Mutating a minibinder against bacterial ApaG

The starting design was a helical minibinder of 92 residues, and it could not be placed with confidence anywhere on its target, the bacterial protein ApaG. All structures and effects on binding described here were computed rather than measured.

Target sequence: MTGRAPRPERPRWAFSLQPEPVPAQGGDMSTTTTEGIRITVKPAYWPERSAPESGHYAFMYTVEIANVGNLPAQLRSRHWVITDAHGRIEEVRGEGVVGKQPRLEPGERFEYTSWAMLRTAFGSMRGSYALVRPNGLQFDAQIGEFALTLPNALH

Starting design: MSEEERQRRRVRRALELLRERYGFSEEEAEELEEELLEVVLENPGILEDFVRDSREFMEVELPNKSPAEAIREHIELTAWMAGIKPLREEEQ

Predicted starting complex, target first:
Amino acid sequence: MTGRAPRPERPRWAFSLQPEPVPAQGGDMSTTTTEGIRITVKPAYWPERSAPESGHYAFMYTVEIANVGNLPAQLRSRHWVITDAHGRIEEVRGEGVVGKQPRLEPGERFEYTSWAMLRTAFGSMRGSYALVRPNGLQFDAQIGEFALTLPNALH
Amino acid sequence: MSEEERQRRRVRRALELLRERYGFSEEEAEELEEELLEVVLENPGILEDFVRDSREFMEVELPNKSPAEAIREHIELTAWMAGIKPLREEEQ
Repeated sequence: MTGRAPRPERPRWAFSLQPEPVPAQGGDMSTTTTEGIRITVKPAYWPERSAPESGHYAFMYTVEIANVGNLPAQLRSRHWVITDAHGRIEEVRGEGVVGKQPRLEPGERFEYTSWAMLRTAFGSMRGSYALVRPNGLQFDAQIGEFALTLPNALH
Repeated sequence: MSEEERQRRRVRRALELLRERYGFSEEEAEELEEELLEVVLENPGILEDFVRDSREFMEVELPNKSPAEAIREHIELTAWMAGIKPLREEEQ
């Protein structure tokens, strides 16, 4: 683990955990609170990494994980359930998010962006994060279902 | 065993899987190993995400570039998503 500083001089995109802004389009935002942990997800279609002619549709999603409760929690793992337009389900499990296991004190938040690929022009995602309290108790914070859609699907 | 050596072994195994599937030279694999190791040393947990996402990334990119170039670009994107490195001057 390194504490490397951002690149010197004029970094256009400062080193941070904050992603580049995503286009404000495609899909419903989701917000769900579980045991004092609020999960907000904003999806967006990612045309630069999509190849519709070969059936590949990429979507970015930005997640905010906020501790709105009174006790600390540390994110340990994630579980995503991804459903395409044909009802096929893919599940993704892994430790952390973007290689990190953030520890959130009351009032703190963590934001990250990631992506998913569908073989259909729309689908949905849902899931949970497993978190642990300082005393070792584990609980799952729910990620409410949100749609992945192309901009034109909204009219 | 050092942390660097441990992570290098993980990185090498990942690239062996990719090389078996997509084909690139041993010299290219050695270069990619160093590039991916730099990212993984900063963030060891990202390697599993990198490997899992690679198939779909490669399916989009291979018509237009070599496997090694595609994997290098995937490494760069993975680093950006994890907040380790900024995107290059030109947008991807």

The first step was P63K, in the binder's third helix, where Pro63 had no contacts that could be trusted. The binder bearing P63K was predicted to outperform the start and became the best design so far. It now sat in a defined position, with Lys63 grazing the target's Ala51, Ser54 and His56. Such light contact explains little, so the gain may have come from lysine suiting a helix better than proline.

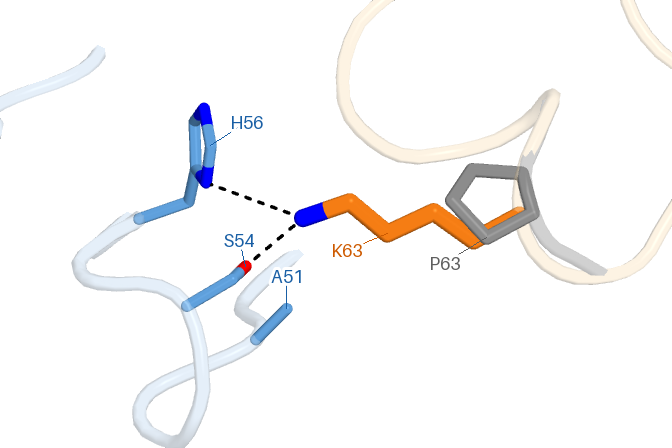
P63K near target Ala51, Ser54 and His56, with the old binder overlaid on the new pose, the old side chain gray, the new one orange and target residues blue. Only one of the repeated predictions is pictured each time, with dashes for its possible hydrogen bonds; the discussion ignores those that don't recur across predictions.

Next, D49L replaced a third-helix aspartate that formed a salt bridge with the target's Arg78. The modelled complex bound far less tightly than that of the best design so far. It had no reliable arrangement, probably because leucine could not pair with the arginine's positive charge.

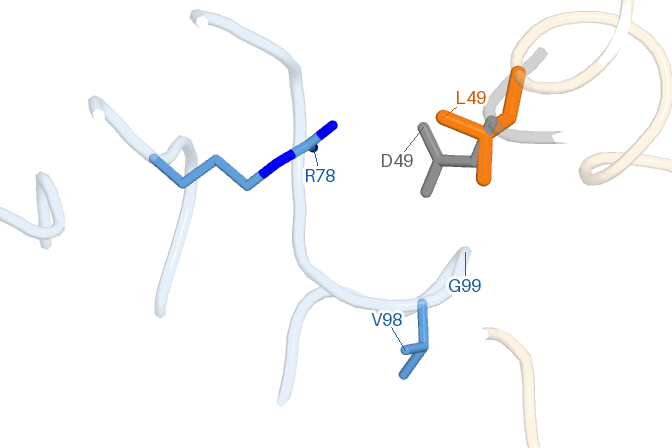
D49L near target Arg78, Val98 and Gly99.

E35S changed a second-helix glutamate with no lasting target contact. Predicted binding was about the same, and the mutation was not kept. Ser35 found no steady partner either. The binder shifted, losing the hydrogen bond from its Asn43 to the backbone of target Val98 and the packing of its Phe57 against target Trp115, at little apparent cost.

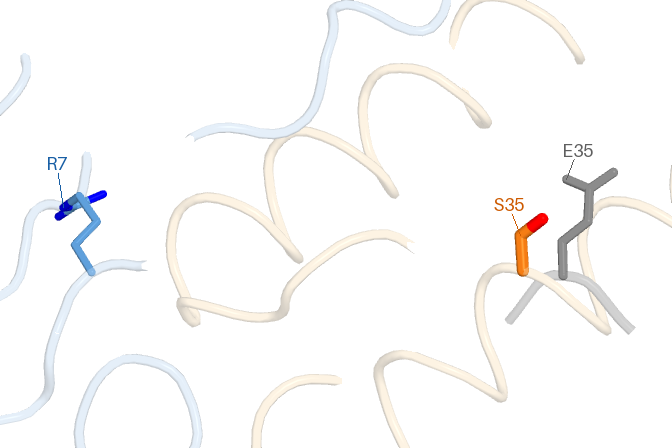
E35S shown with target Arg7.

V60L enlarged a third-helix valine that rested against the target's His56 and Met117. This binder was predicted to underperform the best design so far and could not be placed reliably. Leucine is also hydrophobic, so the difficulty was probably size or shape.

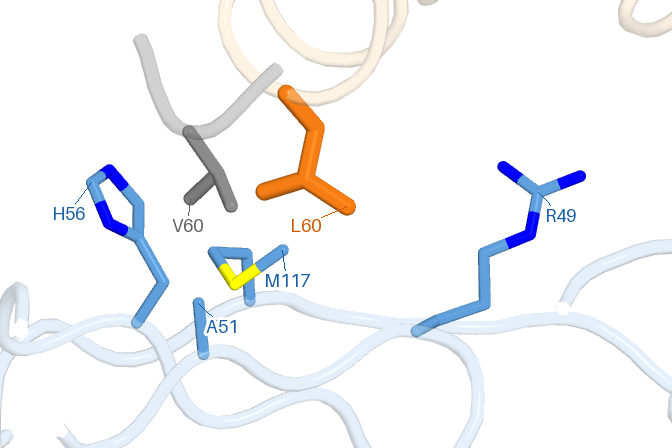
V60L near target Arg49, Ala51, His56 and Met117.

The following step combined I46A and K85R. Ile46, in the third helix, lay against target Val98, while the loop residue Lys85 had no steady partner. The variant was computed to bind far less tightly, with no settled position. Shortening a hydrophobic contact is a plausible cause, but neither mutation was tested alone.

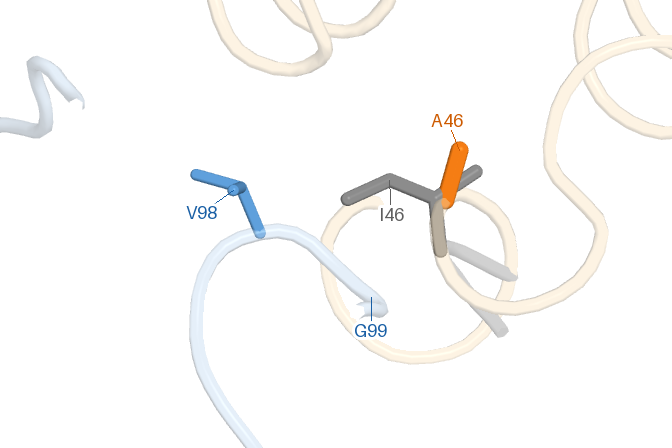
I46A near target Val98 and Gly99, with the variant overlaid on the earlier design's pose.

V60S and Q92E also came together, changing the valine beside target His56 and Met117 and the terminal glutamine, which made a backbone hydrogen bond to target Gln18. Against the best design so far, the pair was predicted to give a far poorer binder. No dependable complex emerged. Serine may have been too small and polar to replace valine, although a contribution from Q92E could not be excluded.

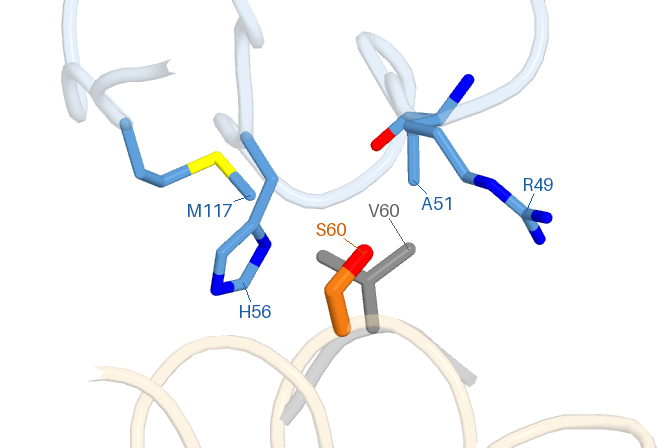
V60S near target His56 and Met117, with the variant overlaid on the earlier design's pose.

In the fourth helix, E73W replaced a glutamate that formed a salt bridge with target Arg49. In the prediction, this binder fell far behind the best design so far and lost its defined placement. Tryptophan removed a complementary charge and added bulk, and either could have been responsible.

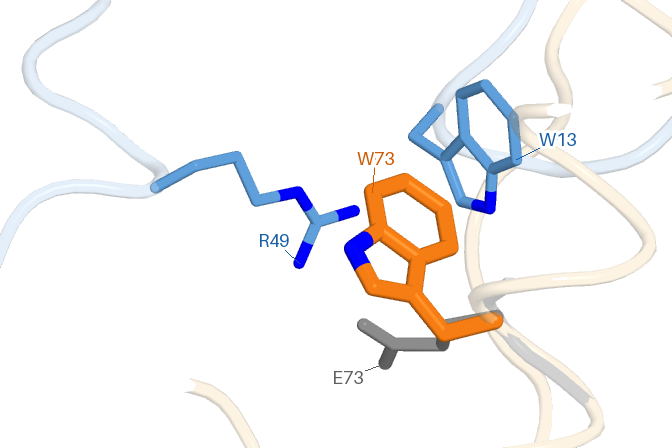
E73W near target Trp13 and Arg49, with the variant overlaid on the earlier design's pose.

W80F, in the same helix, changed a tryptophan that only brushed the target's Leu17 and Thr113. The modelled complex bound less tightly, and its arrangement became uncertain. Those faint contacts hardly explain the loss, though the larger ring may have covered the surface better.

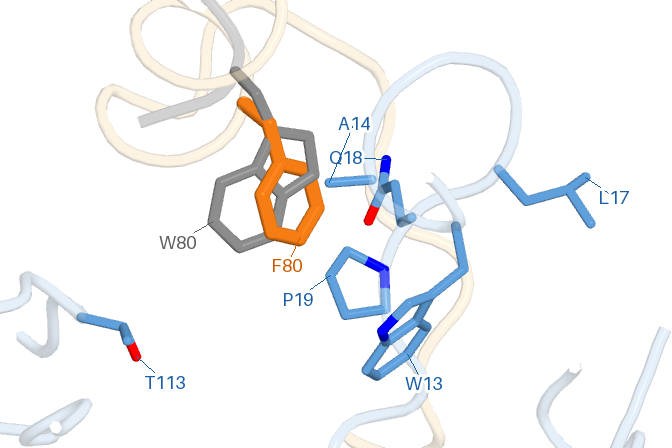
W80F near target Trp13, Leu17 and Thr113.

The next step paired N64R with L87E. Asn64, in the third helix, had no persistent contact, and Leu87, in a loop, skimmed the target's Glu9 and Arg10. The pair was predicted to make a better binder, and both mutations joined P63K in the best design so far. Arg64 hydrogen-bonded to the backbone of target Glu48 and Ser50, while Glu87 lay against target Arg10 in a salt bridge. The binder shifted, and its Val60 lost contact with target Met117. Arginine has the reach to find backbone oxygens and glutamate complements a positive neighbour, so either mutation, or both, could have helped.

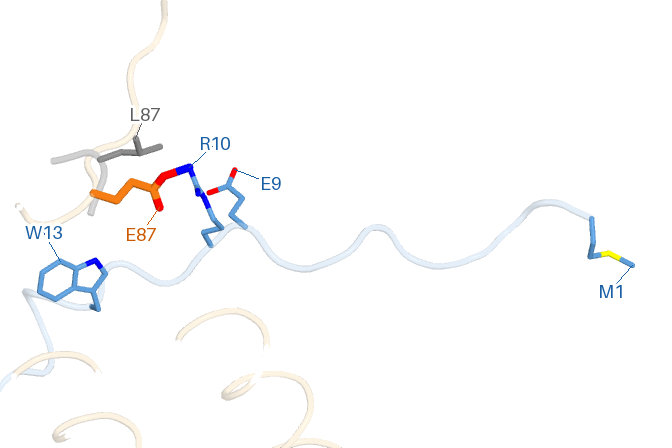
L87E near target Glu9, Arg10 and Trp13.

D53Q changed a third-helix aspartate that pressed against target Trp115. The binder bearing it was predicted to outperform the best design so far by a wide margin, and the mutation was carried forward. Gln53 kept the packing and added hydrogen bonds to Trp115, including to its backbone. The binder's Trp80 also gained contact with target Met60. Glutamine is longer, neutral and able to donate hydrogen bonds, which probably suited this aromatic site better than a short, charged side chain.

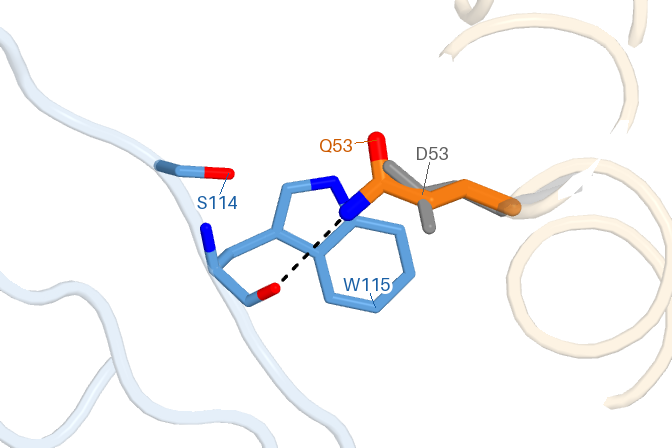
D53Q near target Ser114 and Trp115.

D49K then placed lysine where aspartate paired with target Arg78. The variant was expected to bind far less tightly, and no trustworthy complex was obtained. Lysine may have repelled the arginine, but the similar result with leucine suggested that losing the negative charge was enough.

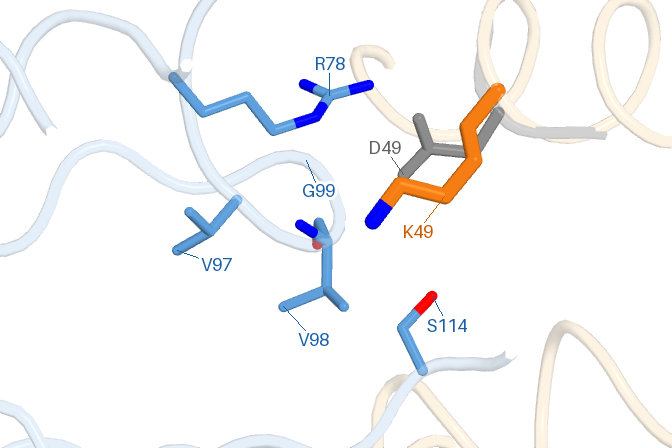
D49K near target Arg78, Val98 and Gly99, with the variant overlaid on the earlier design's pose.

R88I replaced a loop arginine that had no regular contact with the target. It left predicted binding essentially unchanged and was not retained. Ile88 made no steady contact either, which probably explains why so different a side chain was tolerated.

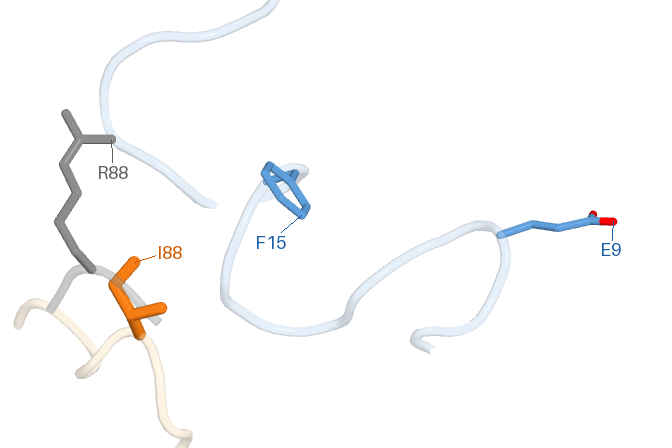
R88I shown with target Glu9 and Phe15.

E61R changed a third-helix glutamate that lay along target Arg49 and formed a salt bridge with it. This binder was computed to perform far worse than the best design so far. Arg61 put a positive charge close to Arg49, and the likely repulsion seemed to disturb its neighbours. The binder's Phe57 lost contact with Arg49, and its Arg64 lost the hydrogen bonds to target Glu48 and Ser50. New packing of binder Met81 against target Trp46, and binder Pro86 against target Phe15, did not compensate.

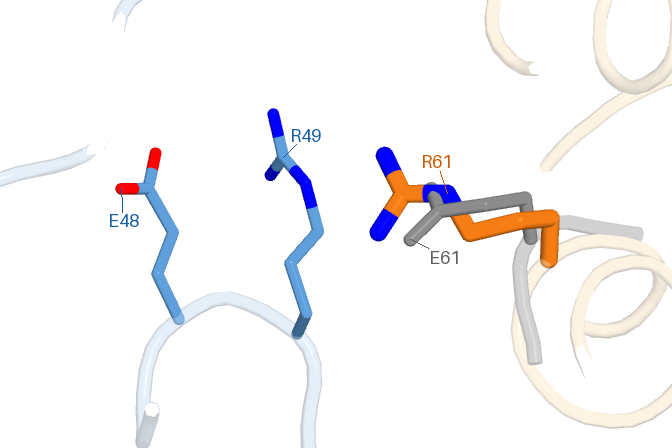
E61R near target Glu48 and Arg49.

K63I replaced the lysine that now lightly touched the target's Ser54 and His56. The modelled complex bound less tightly. Ile63 grazed target Ala51 and Ser54, and the binder moved, bringing its Glu59 against target His56 but breaking the bond from its Arg64 to the backbone of target Glu48. Isoleucine branches close to the backbone and favors helices less than lysine does, so, as with proline, the cause may have been local helix shape.

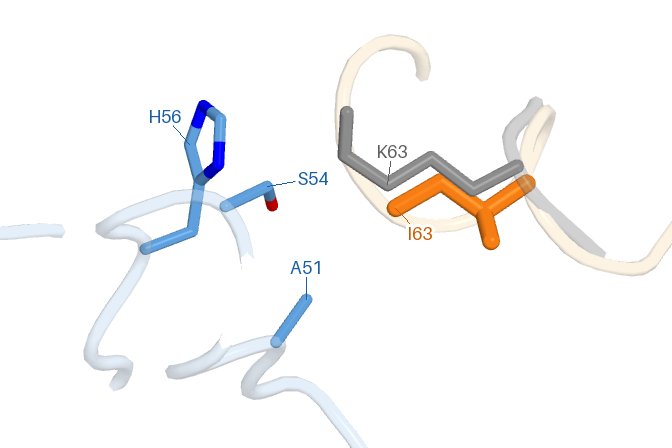
K63I near target Ala51, Ser54 and His56.

E61K returned to the glutamate paired with target Arg49. Against the best design so far, it was predicted to give a far poorer binder, and the variant had no reliable placement. Arginine and lysine had fared alike here, suggesting that the trouble was the reversal of charge.

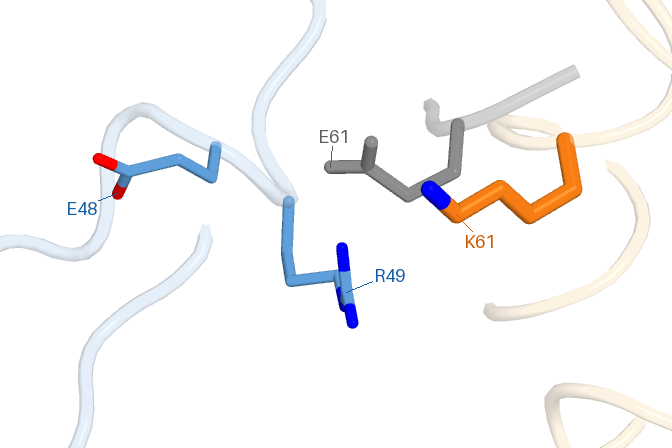
E61K near target Glu48 and Arg49.

The best design overall carried D53Q, P63K, N64R and L87E. It was predicted to bind far better than the start, with a confidently modelled interface.

Final design: MSEEERQRRRVRRALELLRERYGFSEEEAEELEEELLEVVLENPGILEDFVRQSREFMEVELKRKSPAEAIREHIELTAWMAGIKPEREEEQ

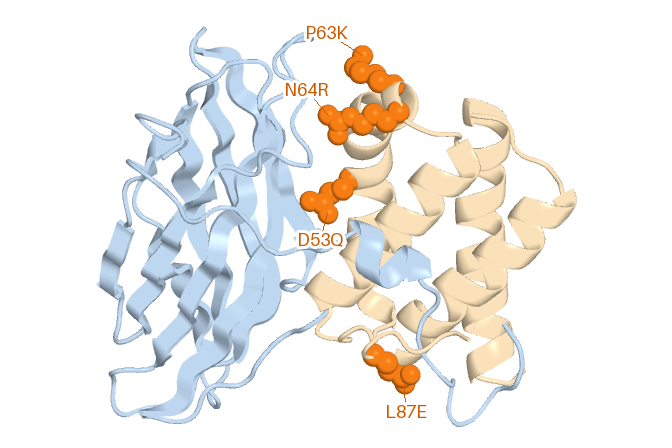
The final complex, with the target pale blue, the binder pale orange and the side chains changed by D53Q, P63K, N64R and L87E as orange spheres.

The predictions favored a binder that engaged ApaG mainly through its third and fourth helices and met the target's arginines with acidic side chains. Binder Asp49 paired with target Arg78, and binder Glu61 and Glu73 with target Arg49. Outside those helices, binder Glu38 and Glu87 paired with target Arg10. The predictions also favored a neutral hydrogen-bonding glutamine at binder position 53, facing target Trp115, and a helix-friendly lysine at 63. Arginine at 64, reaching the target's backbone, was favored together with Glu87.

Among the binder's hydrophobic contacts, a compact valine was preferred at 60, beside target Ala51 and His56, and a large tryptophan at 80, against target Met60 and Thr113. Ile46 against target Val98 probably mattered too. The binder's Phe57, Leu77 and Met81 gathered around target Trp115 but were never varied, while positions 35 and 88 tolerated the mutations tried. The predictions argued against removing or reversing the negative charges facing target Arg49 and Arg78, resizing the hydrophobic contacts, and placing proline or isoleucine at binder position 63.